# Fitting a nanobody to a helical face of a DUF4406 protein

This site on a DUF4406 domain-containing protein mixes hydrophobic side chains with charged ones. A binder must cover the greasy surface without stranding those charges away from water or a partner.

Target sequence: MKIYISGKISGTDLTETRKRFAAVAKVMKRLGVEPVNPLENGLSEHDSWEAHMLKDIADLLQCKAIYMLQGWQESKGARIEYYIATKKRMPIMYEVEQAMISENE

Starting nanobody: QVQLVESGGGLVQPGGSLRLSCVASGFTSGIVFMNWFRQAPGKEREFVAGVLLDFDFTYYADSVKGRFTVSRDDAKNTVYLQMNSLKPEDTGVYYCKRHDLDKKEYLWGQGTQVTVSS

Backbone model:
């Protein structure tokens, strides 16, 4: 079962963003799910936005579900992925707000 | 088979406007990108703007944001590129590209020349 990780990448601190995506992927792997992380798709910051979106959507279409990270609404790419998931009737899951989760840490 | 025909190119002064058309023959459905690319003399073909048809999502290269607008007329199977505030840097051959991600197919149009010169 493949789950696509969707969230804001452009205009962020890429070091922190890579950590966020990797942490989600690690949890998914522990739960026996195959994560699809767009930051590990072989493209770089030197590739065009359009090239990234085409690859990302192709990968999304091979997944069973999409997982929306907090802040996805501020990302054009993530909003496109969300609309595609909606139109394909793909299950949509959402990251819970970190402040609420981390209250007991 | 789907074919793409661009039109609307021409010679225009800086600050002027043009509207390009891309007519797609043949009906298709699915996750389809209709993109505009351009190629200046001696340069690589570069992305300009596009639309994801079934979701009416438009997107733009930074160099054209605020000046160019993508629109469509589904009854005519046509995608438009409205180009305003044209600059000499916008000169080139403009191509329409249709990319069907469900069928894993893409097609280029023949191109239409846009020249921005005083």
């Amino acid at each position: 079962m493949k789950i696509y990780i969707s969230g804001k990448i452009s205009g962020t601190d890429l070091t922190e963003t890579r950590k966020r995506f990797a942490a989600v992927a690690k949890v998914m792997k522990r739960l026996g799910v195959e994560p699809v992380n767009p930051l590990e798709n072989g493209l770089s910051e030197h590739d065009s936005w359009e090239a990234h979106m085409l690859k990302d959507i192709a990968d999304l279409l091979q997944c069973k579900a999409i997982y929306m990270l907090q802040g996805w609404q501020e990302s054009k790419g993530a909003r496109i992925e969300y609309y595609i998931a909606t139109k394909k009737r793909m299950p949509i899951m959402y990251e819970v707000e970190q402040a609420m989760i981390s209250e007991n840490e | 088979q789907v074919q793409l025909v661009e039109s609307g190119g021409g010679l225009v002064q800086p600050g002027g406007s043009l509207r390009l058309s891309c007519v797609a023959s043949g009906f298709t459905s699915g996750i389809v990108f209709m993109n505009w690319f351009r190629q200046a003399p001696g340069k690589e073909r570069e992305f300009v703007a596009g639309v994801l048809l079934d979701f009416d999502f438009t997107y733009y290269a930074d160099s054209v944001k605020g000046r160019f607008t993508v629109s469509r007329d589904d009854a005519k199977n046509t995608v438009y590129l409205q180009m305003n505030s044209l600059k000499p840097e916008d000169t080139g051959v403009y191509y329409c590209k249709r990319h069907d991600l469900d069928k894993k197919e893409y097609l280029w149009g023949q191109g239409t020349q846009v020249t921005v010169s005083s």

All structures and binding effects here come from computation rather than measurement. Numbering runs sequentially along each chain, not by an antibody scheme. Each round makes substitutions in the working design, the best nanobody so far.

## Round 1: I31->Y and T58->D

I31 in CDR1 rests against target L61 and K88, while T58 in CDR2 grazes target K76. The variant's predicted grip is looser than before. It has no reliable placement, so neither substitution can be singled out, and both are dropped.

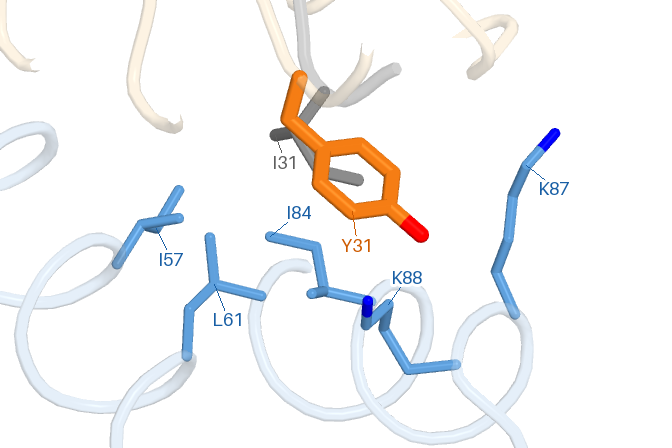
I31->Y near target L61 and K88, with the old side chain gray, the new one orange and target residues blue. Throughout, dashed lines are the polar contacts of just the one model drawn; only those that persist from model to model count as bonds in the text.

## Round 2: L101->R

L101 in CDR3 contacts target I57. From what the model says, L101->R likely diminishes binding. No dependable pose emerges, but a charge plausibly suits this hydrophobic neighbor poorly. Leucine stays.

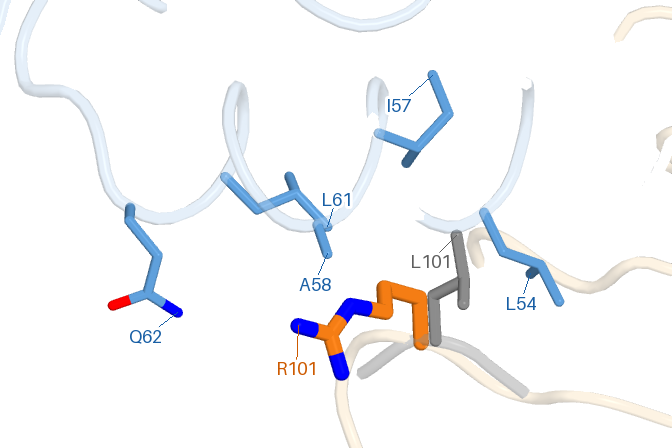
L101->R near target L54, I57 and A58.

## Round 3: I31->F and F55->Y

I31 meets target L61 and K88, and F55 in CDR2 lies against target Y83, I84 and K87. Honestly, the modelled mutant looks like a step backward. Both side chains grow, so crowding is possible, but the pose is too uncertain to tell. Neither is kept.

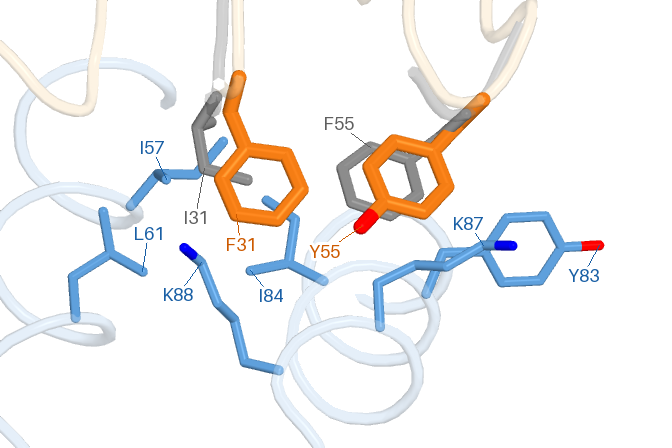
I31->F and F55->Y overlaid on the earlier pose, near target L61, Y83, I84 and K88.

## Round 4: L101->M

The binder's leucine touches target I57. With methionine, the predicted grip is tighter than before. M101 retains that contact and reaches target L54 and A58, although binder F55 loses target K87. A longer, unbranched nonpolar chain probably follows the helix surface better. M101 enters the working design.

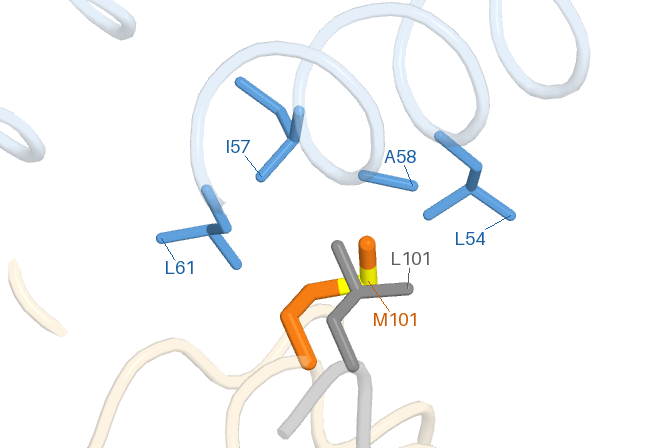
L101->M beside target L54, I57 and A58.

## Round 5: K104->R

K104 in CDR3 has no stable target contact. From what the model says, K104->R likely has no effect on binding. Arginine only brushes target Q62, and exchanging positive residues at the rim presumably changes little. Lysine stays.

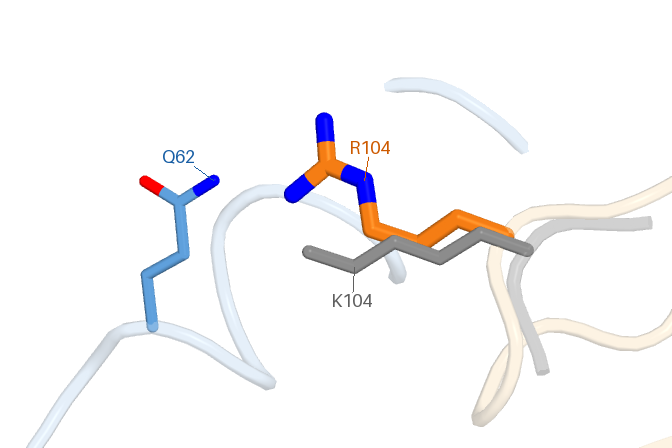
K104->R near target Q62.

## Round 6: K97->W

K97 in CDR3 forms a salt bridge with target E50. The tryptophan mutant looks like a large step backward in the prediction. It cannot be placed with confidence. Tryptophan adds bulk and removes the acid's charged partner, and either could be costly. K97 is retained.

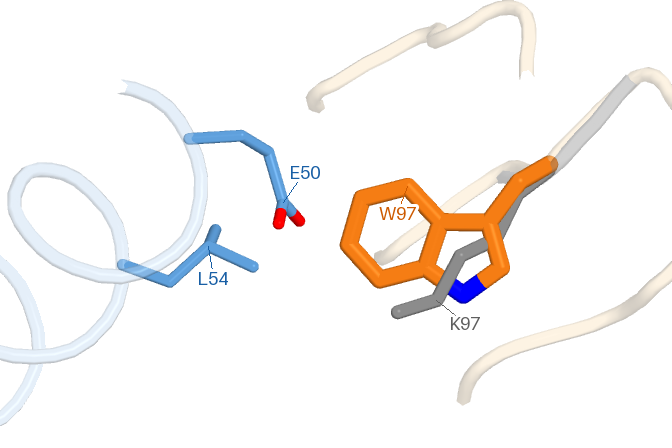
K97->W overlaid on the earlier pose, near target E50 and L54.

## Round 7: F33->M and N35->E

In CDR1, F33 covers target M53, L54 and I57, and N35 hydrogen-bonds to target E50. The predicted grip is far looser than before, with no trustworthy pose. The new glutamate may repel target E50, and methionine lacks the ring's broad face, but these effects cannot be separated. Both are discarded.

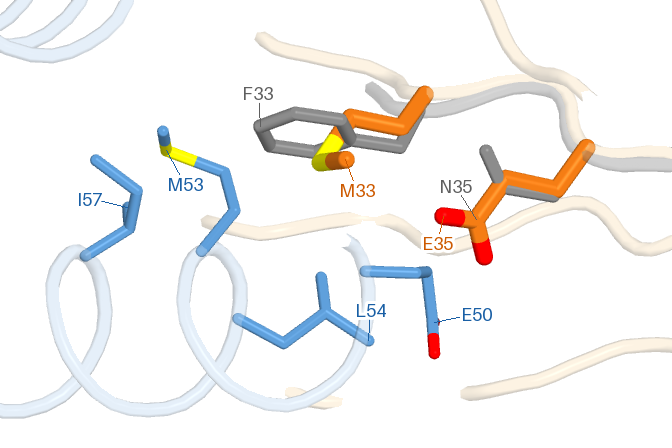
F33->M and N35->E overlaid on the earlier pose, with target E50, M53, L54 and I57.

## Round 8: F55->S and D102->E

F55 leans on target Y83, and D102 in CDR3 pairs with target K88. From what the model says, these substitutions likely enhance binding greatly.

S55 still touches target Y83, while E102 keeps the salt bridge and also lies against target K88. Binder L52 picks up target I84, and binder F57 trades target K76 for Y83. Serine may give its neighbors room to settle, and glutamate's extra carbon may improve its reach. The two are carried forward together, their separate contributions unknown.

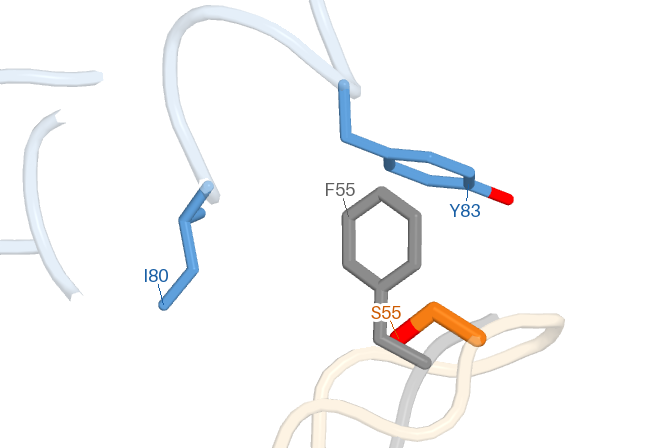
F55->S near target I80 and Y83.

## Round 9: F57->N and T58->G

In CDR2, F57 spans target R79, I80 and Y83, and T58 makes a backbone hydrogen bond to target K76. The computed grip is much looser than before.

N57 merely skims target R79. G58 preserves the backbone bond, and binder F33 and Y59 gain target I80. Losing the ring is a plausible cause, though glycine could also loosen the loop. Neither is kept.

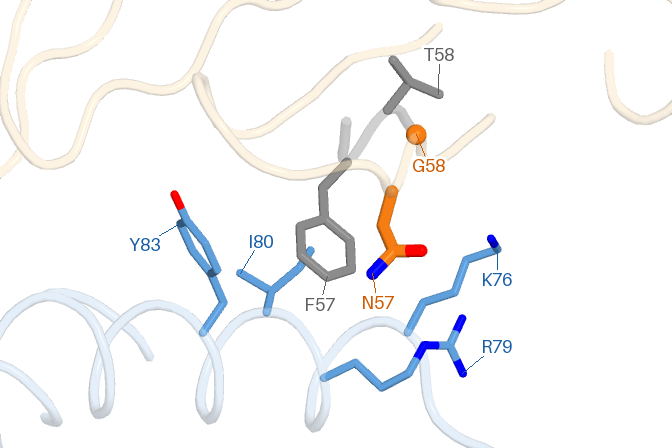
F57->N and T58->G with target K76, R79, I80 and Y83.

## Round 10: M101->L

M101 lies along target L54, I57 and A58. According to the model, returning to leucine likely diminishes binding. Leucine holds target L54 and I57 but misses A58, supporting the idea that reach matters here. Methionine stays.

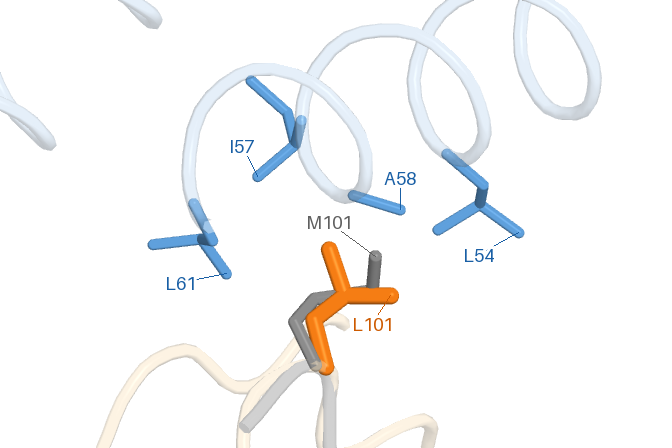
M101->L beside target L54, I57 and A58.

## Round 11: F57->D and M101->K

F57 covers target R79, I80 and Y83, and M101 covers target L54, I57 and A58. Honestly, the modelled mutant looks like a major step backward. No convincing pose is found. Both substitutions put charge where nonpolar groups sat, and shedding water from a charge is expensive, so either may be responsible. Both are dropped.

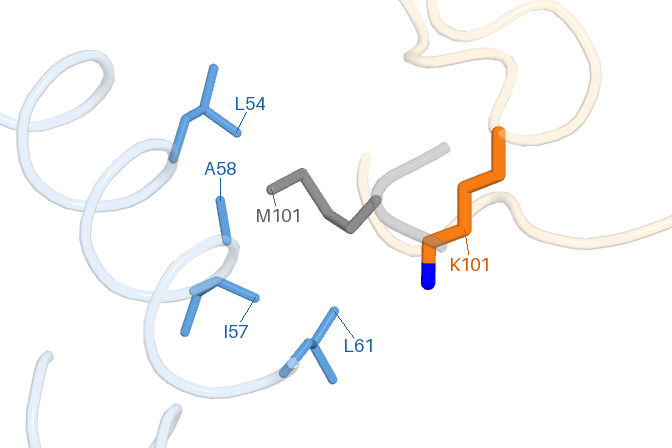
M101->K overlaid on the earlier pose, near target L54, I57 and A58.

## Round 12: H99->N

H99 in CDR3 sits against target L54. The variant's predicted grip is tighter than before. Asparagine keeps that contact, while binder F33 gains target I80 and I84, and binder Y59 gains target M53. The smaller residue may let the whole face seat more closely. N99 joins the working design.

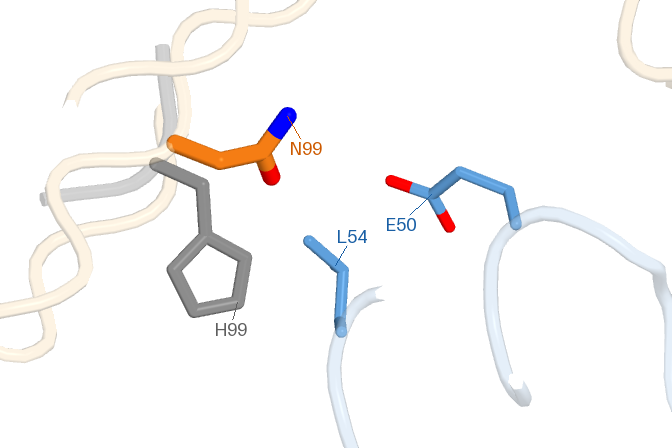
H99->N near target E50 and L54.

## Round 13: K104->R

In the updated working design, K104 still lacks a steady partner. From what the model says, arginine likely leaves binding unchanged. It again just grazes target Q62, apparently too lightly to matter, and is not adopted.

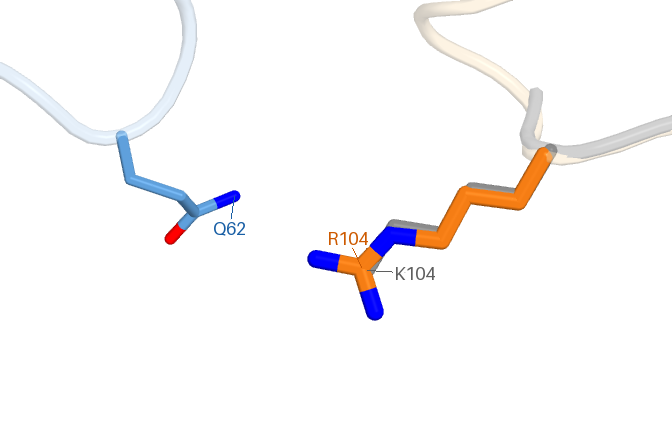
K104->R beside target Q62.

## Round 14: N99->R

N99 touches target L54. The arginine mutant looks like a big predicted setback. It also touches target L54, but binder F33 loses target I80 and I84, and the binder's framework F37 loses target E50. Extra length or charge may unseat the surrounding face, consistent with the preference for asparagine over histidine. N99 stays.

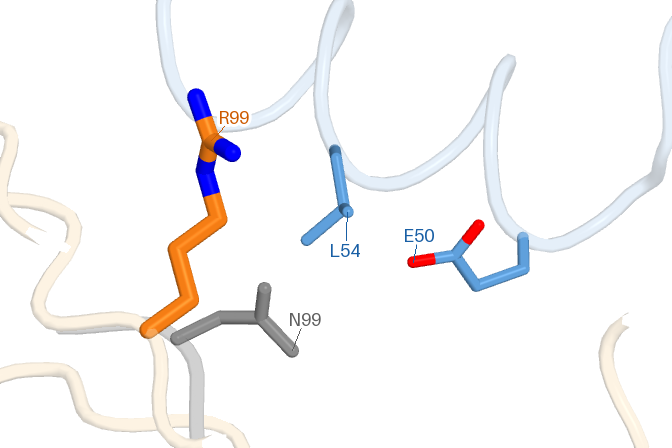
N99->R near target E50 and L54.

## Round 15: V32->I

V32 in CDR1 makes no lasting target contact. The modelled grip is no tighter or looser than before. Isoleucine makes none either, which probably explains the indifference, although binder Y59 loses target M53. Valine is retained.

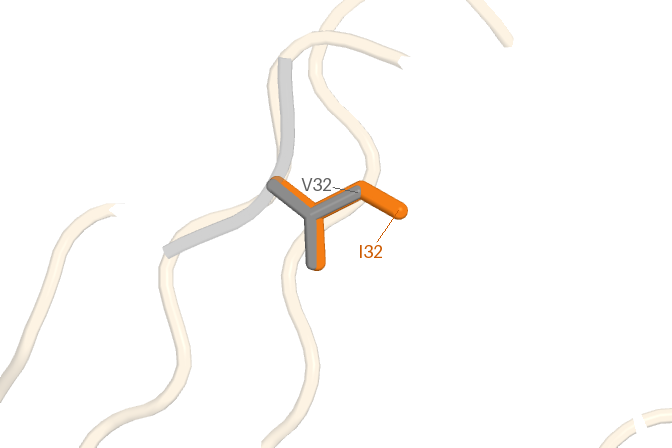
V32->I, with no target residue close enough to draw.

## Round 16: I31->N

I31 now nestles against target I84, K87 and K88. From what the model says, I31->N likely diminishes binding sharply. No reliable pose remains. Lysine's stem is hydrocarbon, so this patch is greasier than its charges suggest, and an amide probably covers it poorly. Isoleucine stays.

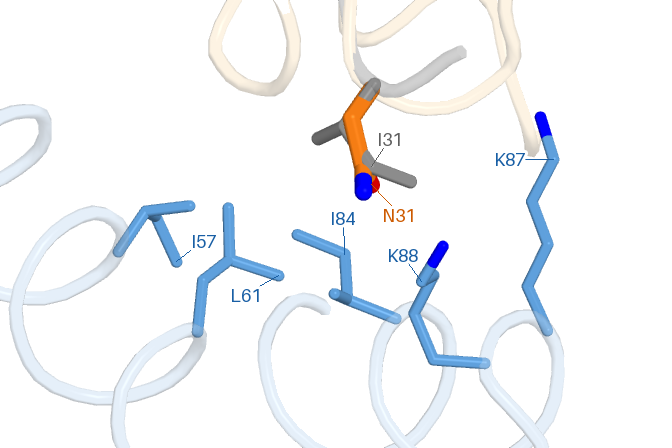
I31->N overlaid on the earlier pose, near target I84, K87 and K88.

## Round 17: S55->L and F57->Y

S55 meets target Y83, and F57 meets target R79, I80 and Y83. Honestly, the computed mutant looks like a step backward.

L55 adds target I80, while Y57 shifts to target W49, K76 and I80. Binder D54 gains packing and a hydrogen bond with target Y83, but binder L52 loses that residue, and binder F33 loses target I80 and I84. The larger pair seems to displace better contacts than it creates, and is rejected.

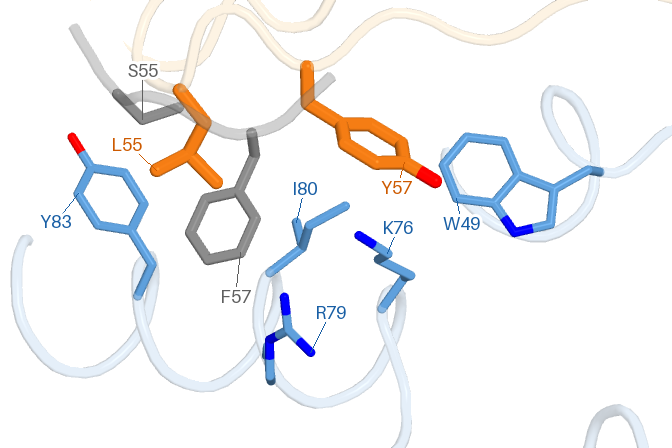
S55->L and F57->Y with target W49, K76, R79, I80 and Y83.

## What this target wants

The best design carries F55->S, H99->N, L101->M and D102->E. It has a confidently modelled interface and is predicted to bind far better than the start.

Final nanobody: QVQLVESGGGLVQPGGSLRLSCVASGFTSGIVFMNWFRQAPGKEREFVAGVLLDSDFTYYADSVKGRFTVSRDDAKNTVYLQMNSLKPEDTGVYYCKRNDMEKKEYLWGQGTQVTVSS

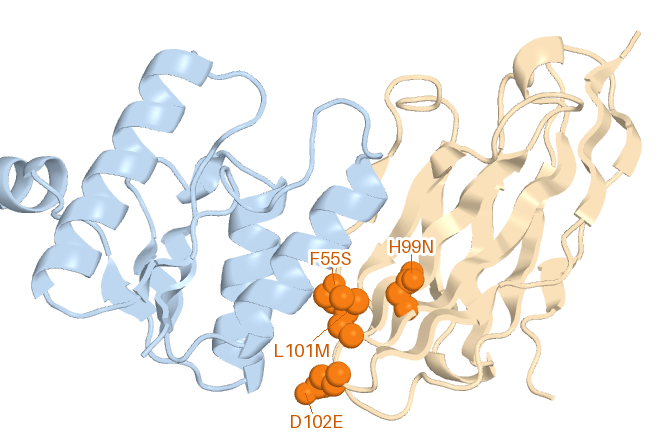
The final complex, with the target pale blue, the binder pale orange and side chains that differ from the start as orange spheres.

The predictions favor nonpolar cover for the helices. Binder F33 spans target M53, I57, I80 and I84, and binder F57 lies across target R79, I80 and Y83, though neither ring is tested alone. Single substitutions support isoleucine at binder position 31, against target I84, K87 and K88, and flexible methionine at 101, reaching target A58.

They also favor partners for the target's charges. Target E50 takes a salt bridge from binder K97 and a hydrogen bond from binder N35, while target K87 and K88 pair with binder D54 and E102. Compact residues appear to help these contacts settle: asparagine at binder position 99 and, tested only alongside another change, serine at 55.

The models argue against charge at binder position 101, a polar amide at 31, bulk at 99, and removing the partners of target E50. Less certainly, they disfavor aromatic rings at 31 and small polar residues at 57. Conservative swaps at binder positions 32 and 104 bring no predicted gain.